The target was the IIBC component of a PTS system from Erysipelotrichaceae.

Target sequence: MTVKDRQNESILIVLPLDGEIVAIDQVPDPIFSGKMMGDGAAVIPENGKIVAPVDGTLSMIAATKHAFGFKTESGQDILVHVGLETVGLEGEPFTVHAKVGDKVKKGDLIAEVDLDLLKEKGINPITPVIICGNSSSLVIETASGKGKAGETAILTLTPKAEEAETTAVSAETGDSRPAAEKKEAKAGKKPE

Starting minibinder: QSRREREAERRFRRLSARLRRAIREGRDELVRRLQDEIIRLARENGWRVALVLTYKAFLFAARQ

Predicted structure:
Amino acid sequence: MTVKDRQNESILIVLPLDGEIVAIDQVPDPIFSGKMMGDGAAVIPENGKIVAPVDGTLSMIAATKHAFGFKTESGQDILVHVGLETVGLEGEPFTVHAKVGDKVKKGDLIAEVDLDLLKEKGINPITPVIICGNSSSLVIETASGKGKAGETAILTLTPKAEEAETTAVSAETGDSRPAAEKKEAKAGKKPE
Amino acid sequence: QSRREREAERRFRRLSARLRRAIREGRDELVRRLQDEIIRLARENGWRVALVLTYKAFLFAARQ
């Protein structure tokens, strides 16, 4: 599969926890709600099983086990940040079942969080899911409502329609195939 | 106040983009300066520095 073929396909990021999907601007922390770390969405978790939201590689486990990084097969970097003030708990609520470098598929168990312990300590369990890295050519759509970990999409990344091929063309310092008609013909090689 | 906060958020995003690039390019001195600048901005605005540090760890992991 070439880079151009990838740009004609949607990438689904599924819920890392069961719960209610909310827009990132609903997260009560300006760093998340202002998209300072990137675009995304969040889940208000209903239970504590944390699963891989994408196919790819588990690239980061925070030292205090409160955040997990994933690199998708397409090269996007996804951050799952469990709760808002969970760094200070020094890993106490978390049990990790995976290790950095693991190849993962959507729904693979990564970790568990004790939501009752978070509630007891007054910690907001809302969990941002943030896209960073190779998403500049993509439109990011956020789902809403309740969903199931590993199954329900929380975010859909779709190639920008007017730049599906032009990402390779207009940005590559000298497009020799300038016509949009030819780009649509090439986009149609996937029976479109 | 809201205008001032939006300005700080824009500055954070610009610094963050520069930090991400500097990390990818291995420019260690620039990384340190940008990190210090972002942390200072966070403190001035009452934002959680712990989130900034988690974000930096994520960016380092992502550079691979």
């Amino acid at each position: 599969m070439t880079v151009k073929d990838r740009q004609n396909e949607s990438i689904l990021i599924v819920l890392p926890l069961d719960g209610e999907i909310v827009a990132i601007d609903q997260v009560p922390d300006p760093i998340f709600s202002g998209k300072m770390m990137g675009d995304g969405a969040a889940v208000i978790p209903e239970n504590g099983k944390i699963v891989a939201p994408v196919d790819g590689t588990l690239s980061m486990i925070a030292a205090t086990k409160h955040a997990f990084g994933f690199k998708t097969e397409s090269g996007q970097d996804i951050l799952v940040h469990v709760g808002l003030e969970t760094v200070g708990l020094e890993g106490e609520p978390f049990t990790v079942h995976a290790k950095v470098g693991d190849k993962v598929k959507k729904g693979d168990l990564i970790a568990e969080v004790d939501l009752d312990l978070l509630k007891e300590k007054g910690i907001n369990p809302i969990t941002p899911v943030i896209i960073c890295g190779n998403s500049s050519s993509l439109v990011i759509e956020t789902a809403s409502g309740k969903g199931k970990a590993g199954e329900t999409a929380i975010l859909t990344l779709t190639p920008k329609a007017e730049e599906a091929e032009t990402t390779a063309v207009s940005a590559e310092t000298g497009d020799s195939r300038p016509a949009a008609e030819k780009k649509e013909a090439k986009a149609g090689k996937k029976p479109e | 106040q809201s205008r001032r906060e939006r300005e700080a958020e824009r500055r954070f995003r610009r610094l963050s983009a520069r930090l991400r690039r500097a990390i990818r390019e291995g420019r260690d001195e620039l990384v340190r300066r940008l990190q210090d600048e972002i942390i200072r901005l966070a403190r001035e605005n009452g934002w959680r520095v712990a989130l900034v540090l988690t974000y930096k760890a994520f960016l380092f992991a992502a550079r691979q």

All structures and outcomes here were computed predictions about the interface, not laboratory measurements.

The first variant carried p.Glu9Gln, which in this model appeared to leave the binder better at binding the target. Position 9, in the binder's first helix, rested against target Met36 before and after. Glutamine keeps the shape of glutamate but drops its charge, which may have suited a place beside a nonpolar methionine. This variant became the current lead.

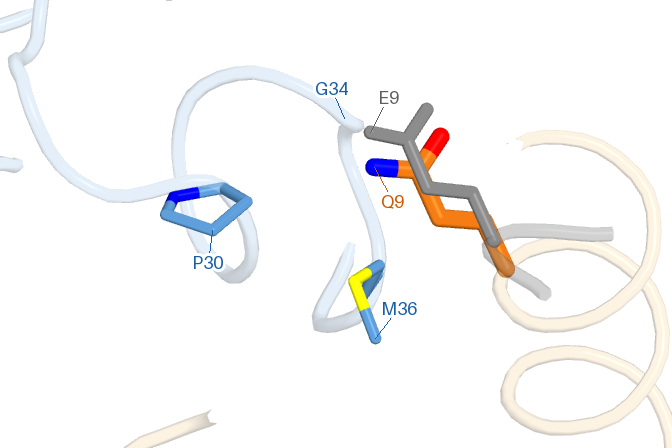
The p.Glu9Gln site, with the old side chain in gray, the new one in orange and target Pro30, Gly34 and Met36 in blue. Only one of the repeated predictions is pictured each time, with dashes for its possible hydrogen bonds; the description keeps to bonds found in a majority of the models.

Put simply, p.Arg20Lys was predicted to make the binder stick about as tightly as before. In the first helix, Arg20 had lain against target Gly133, whereas lysine only grazed target Cys132, Gly133 and Asn134. With the positive charge preserved, the looser contact apparently mattered little. The current lead kept arginine.

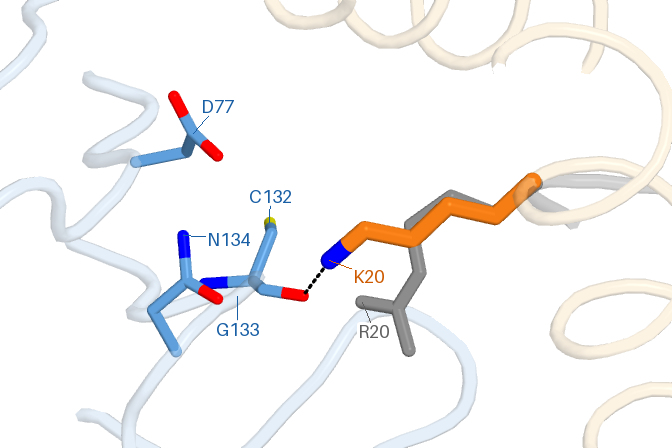
The p.Arg20Lys site beside target Asp77, Cys132, Gly133 and Asn134.

The p.Ala50Gly change helped predicted binding. Ala50, in the binder's third helix, had pressed against target Val87, which glycine hardly reached. Glycine usually costs a helix some stability, and the reduced contact did not explain the gain, although removing the methyl group may have eased a tight fit. The mutation joined p.Glu9Gln in the current lead.

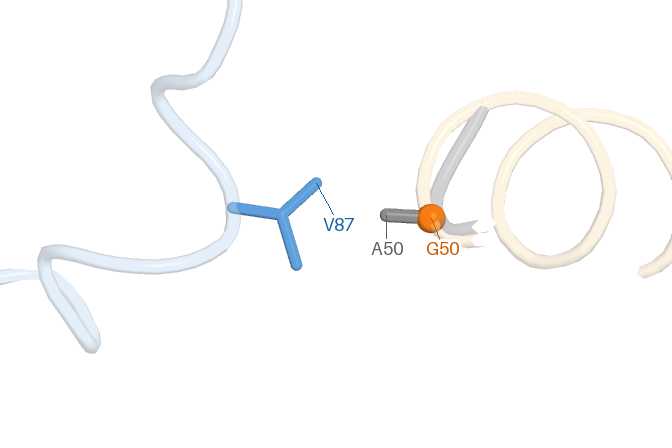
The p.Ala50Gly site facing target Val87.

In this model, p.Gln9Ala/p.Phe12Val/p.Leu51Arg appeared to leave the binder far worse at binding. Binder Gln9 and Phe12 had both met target Met36, while Leu51, in the third helix, had nestled against target Ile31, Phe32 and His81. The variant could not be placed reliably on the target, so its contacts were unknown. Pushing a charge into a largely hydrophobic patch was a plausible cause, but so was shrinking the two first-helix side chains. None of the mutations was kept.

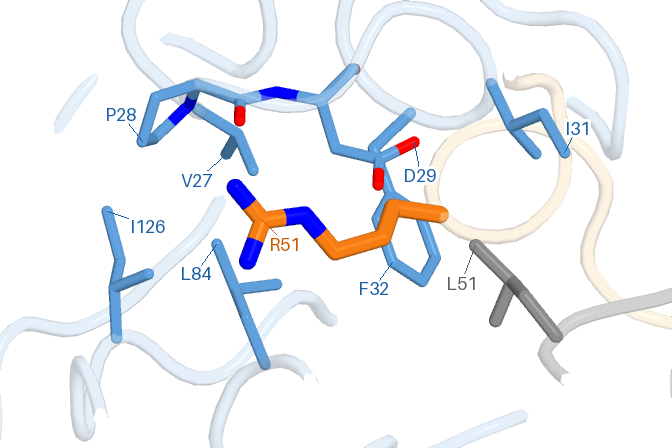
The p.Leu51Arg site, with the variant laid onto the earlier design's pose, near target Asp29, Ile31, Phe32 and Leu84.

With p.Val52Thr, the binder was predicted to stick much less tightly. Val52, in the third helix, had brushed target Ile31 and Met37. Threonine kept only the light touch on Ile31, and the binder shifted on the target. Since the two side chains are similar in size, the new hydroxyl may have disturbed nonpolar packing that held the binder in position. Valine stayed.

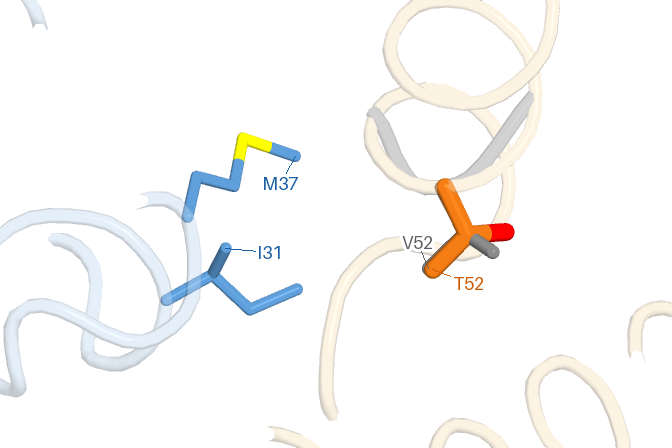
The p.Val52Thr site with target Ile31 and Met37.

The p.Phe12Trp change hurt predicted binding badly. Both aromatic side chains reached from the first helix to target Met36, so the contacts alone did not account for the loss. The larger indole ring may have fitted poorly in the space that phenylalanine occupied. The current lead was unchanged.

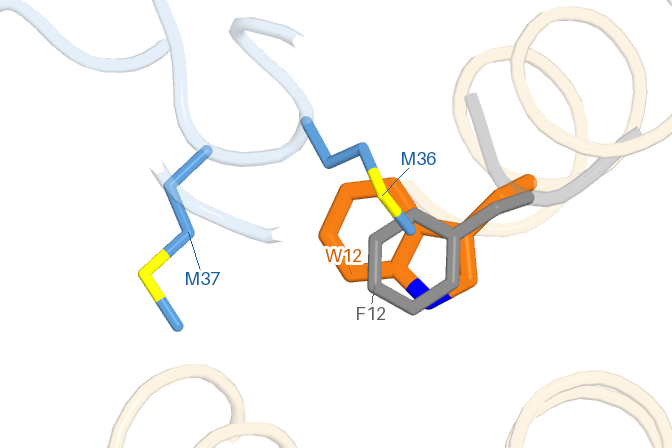
The p.Phe12Trp site next to target Met36 and Met37.

As modelled, p.Glu5Asp/p.Leu51Ile/p.Ala61Ile left the binder far worse at binding. Position 5, in the first helix, had no lasting contact with the target in either form. In the third helix, Ile51 kept target Ile31 and Phe32 but exchanged His81 for Asp29 and Met37, while Ile61 added target Ser59 to the existing Met60 contact. Binder Arg48 also gained a contact with target Leu84. Touching more residues evidently did not ensure a better fit. Isoleucine branches close to the backbone and may have sat awkwardly in this helix, but no single mutation could be blamed, and all were dropped.

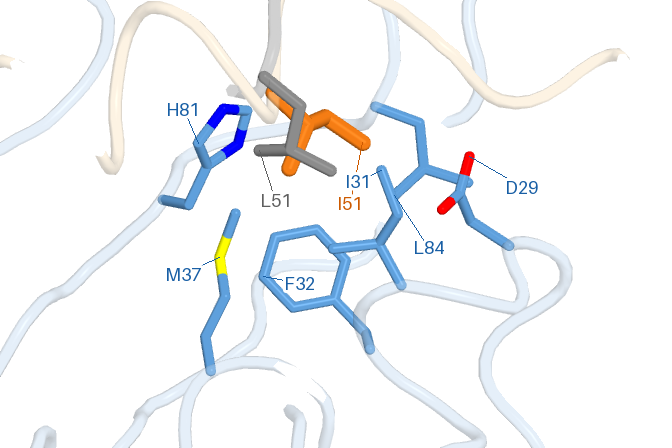
The p.Leu51Ile site among target Asp29, Ile31, Phe32, Met37, His81 and Leu84.

Put simply, p.Arg10Ala left the predicted grip about as it was. Neither side chain at this first-helix position engaged the target consistently, which probably explained the tolerance. Elsewhere, binder Arg20 gained a hydrogen bond to the backbone of target Cys132, without evident benefit. The mutation was not carried forward.

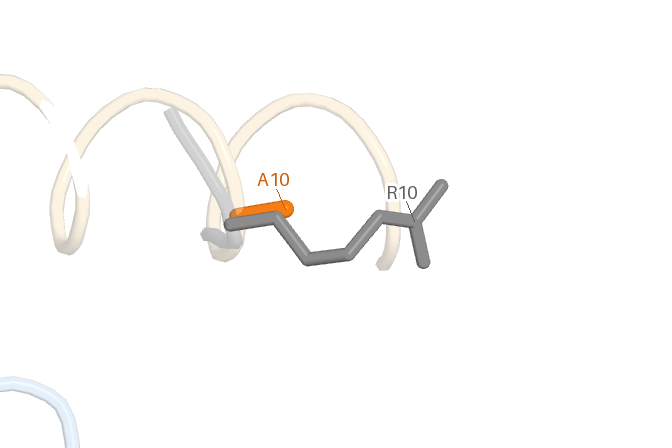
The p.Arg10Ala site, with no target residue close enough to be drawn.

The p.Trp47Leu change sharply reduced predicted binding. Trp47, in the loop before the binder's third helix, had covered target Pro30, Ile31 and Met36. Leucine reached the same residues, so the loss probably lay in how well it covered them: a small branched side chain cannot offer the broad, flat face of an indole. Tryptophan was retained.

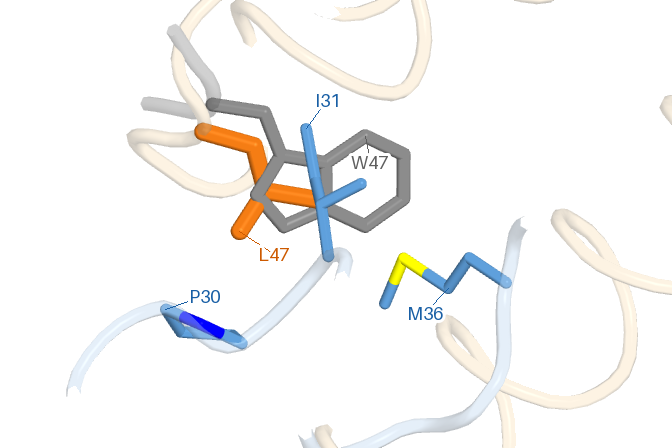
The p.Trp47Leu site against target Pro30, Ile31 and Met36.

In this model, p.Trp47Met appeared to leave the binder far worse at binding. From the same loop position, methionine reached target Ile31 and Met36 but lost Pro30. Together with the leucine result, this suggested that hydrophobic character was insufficient without the size and shape of tryptophan. The current lead again kept Trp47.

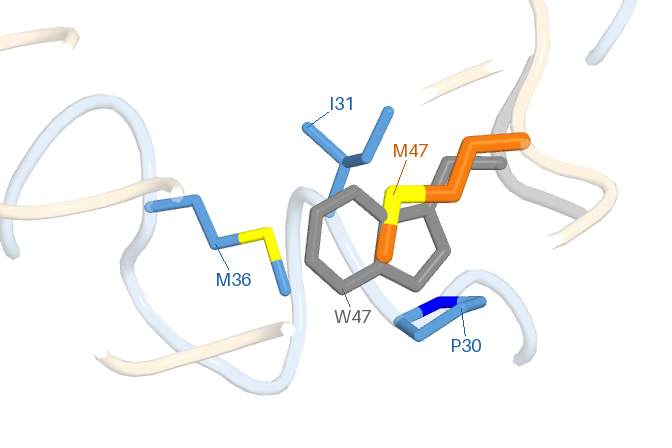
The p.Trp47Met site against target Pro30, Ile31 and Met36.

With p.Phe58Gln, the binder was expected to stick far less tightly. Phe58, in the third helix, had been seated among target Met60, Gly69, Asp77, Ile78, Leu79 and Cys132, a surface formed mostly by strands. The glutamine variant yielded no trustworthy bound arrangement. The ring probably served as an anchor that a flexible, polar amide could not replace, and it remained in the current lead.

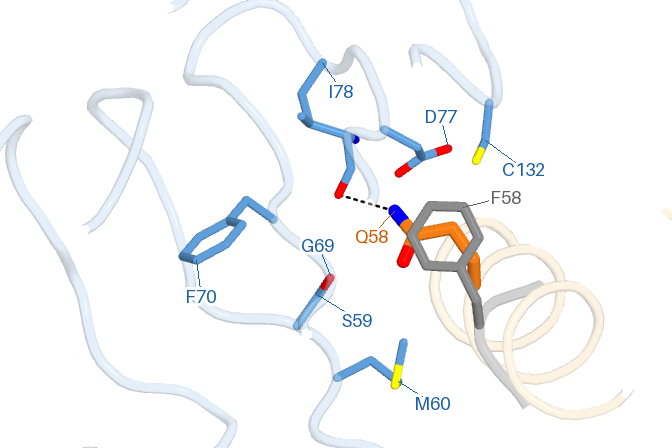
The p.Phe58Gln site with target Met60, Gly69, Asp77, Ile78 and Cys132 among its neighbours.

The p.Gln9Tyr change hurt modelled binding greatly. Binder Gln9 had leaned on target Met36, and tyrosine extended that contact to target Pro30 and Gly34. The added contacts did not explain the loss, though a rigid ring may have crowded a spot that suited a slimmer neutral side chain. Glutamine stayed.

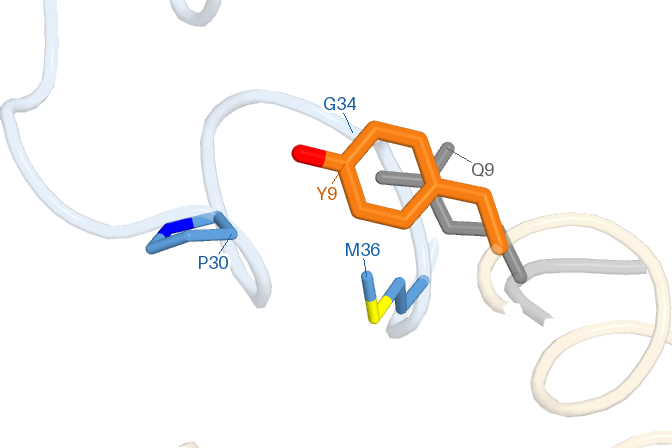
The p.Gln9Tyr site near target Pro30, Gly34 and Met36.

In this model, p.Arg13Ile/p.Ser16Gly/p.Leu51Ile appeared to leave the binder worse at binding. In the first helix, position 13 traded a hydrogen bond to the backbone of target Gly34 for nonpolar contact with target Met36, while position 16 had no regular partner before or after. Binder Ile51 again kept target Ile31 and Phe32, lost His81 and picked up Asp29 and Met37. Binder Arg48 gained a hydrogen bond to the backbone of target Pro28 and a contact with Leu84. Suspicion fell on p.Leu51Ile, now present in two poorer variants, although it had not been tested alone. The current lead stood.

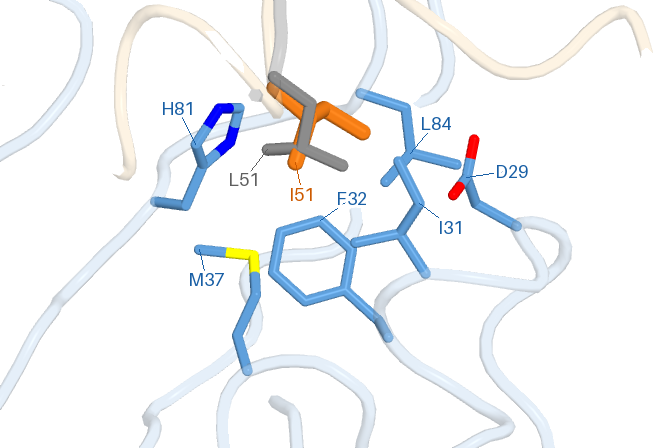
The p.Leu51Ile site in this variant, with target Asp29, Ile31, Phe32, Met37, His81 and Leu84.

Put simply, p.Arg48Met was predicted to make the binder stick much less tightly. From the binder's loop, Arg48 had formed salt bridges with target Asp29 and Glu85. Methionine lost both and merely skimmed target Ile31. Leaving this acidic patch without a polar partner was the likely cost, and the mutation was discarded.

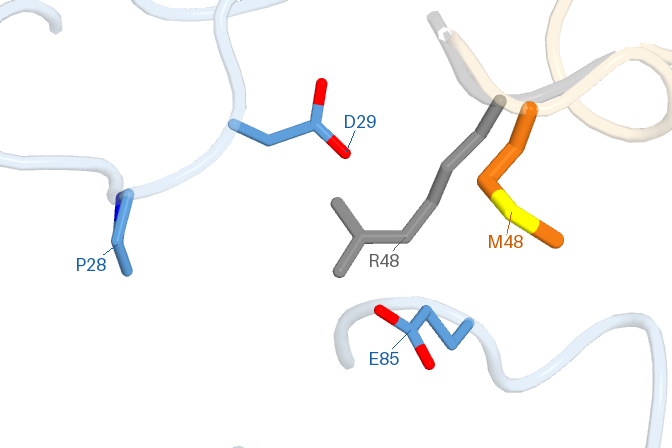
The p.Arg48Met site beside target Pro28, Asp29 and Glu85.

The p.Ala61Met/p.Ala62Gly/p.Gln64Met change hurt predicted binding severely. Near the end of the binder's third helix, position 61 stayed against target Met60. Binder Ala62 had made a backbone hydrogen bond with target Lys71 and rested on target Asp77, whereas glycine kept only a faint contact with Lys71. At the binder's tip, Met64 lost glutamine's light touch on target Ser59. Glycine may have frayed the end of the helix, though the mutations were not tested separately. None was kept.

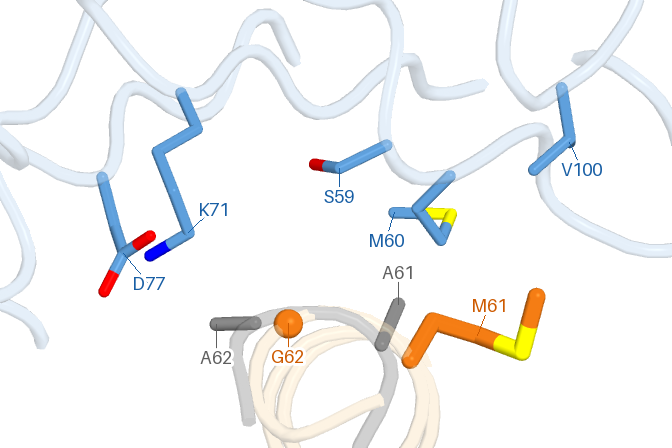
The p.Ala61Met/p.Ala62Gly sites near target Ser59, Met60, Lys71, Asp77 and Val100.

In this model, p.Arg13Ile/p.Ser16Gly/p.Arg48Ser appeared to leave the binder better at binding. Binder Ile13 again gave up the hydrogen bond to target Gly34 to lie against Met36, and position 16 still had no consistent target contact. Binder Ser48 lost the salt bridges but, unlike methionine, made a hydrogen bond to target Glu85. Binder Phe12 also gained contact with target Ile31. A small polar residue thus seemed sufficient at position 48, at least alongside the extra nonpolar packing from the first helix. No variant isolated any of these mutations, so the credit belonged to the set, which entered the current lead.

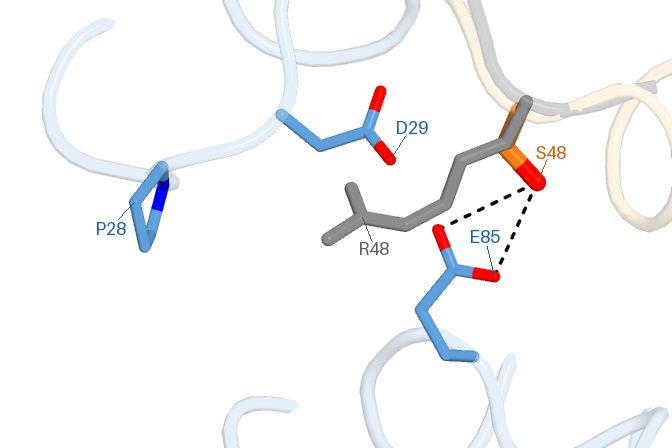
The p.Arg48Ser site beside target Pro28, Asp29 and Glu85.

The best design overall carried p.Glu9Gln/p.Arg13Ile/p.Ser16Gly/p.Arg48Ser/p.Ala50Gly. It was predicted to bind far better than the starting minibinder, and its interface was modelled with confidence.

Final minibinder: QSRREREAQRRFIRLGARLRRAIREGRDELVRRLQDEIIRLARENGWSVGLVLTYKAFLFAARQ

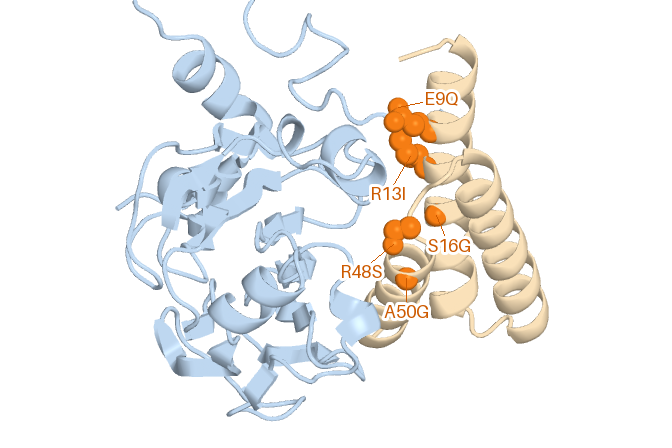
The whole final complex, with the target in pale blue, the binder in pale orange and the side chains that differ from the start as orange spheres.

Taken together, the predictions favored a binder with two aromatic anchors: Trp47 over target Pro30, Ile31 and Met36, and Phe58 on the strands around target Met60 and Leu79. Between them, the binder's nonpolar Leu51 and Val52 were best left in place near target Ile31 and Met37, and glycine was preferred to alanine at position 50, opposite target Val87. Binder Thr54 hydrogen-bonded to target His66 and binder Tyr55 lay against target Met37, but neither was varied. Alanines at binder positions 61 and 62 completed the helix's contacts.

Around target Met36, the predictions favored uncharged side chains from the first helix: Gln9, Phe12 and, as part of a combined change, Ile13. Binder position 48 appeared to need a polar partner for target Glu85, though not necessarily a charged one, while position 10 tolerated alanine and position 20 lysine. The predictions argued against smaller, nonaromatic replacements for either anchor, bulkier rings at positions 9 and 12, methionine at 48 and a hydroxyl at 52. With less certainty, because the mutations came in groups, they also argued against a charge or branching near the backbone at 51, and against remodelling the end of the third helix.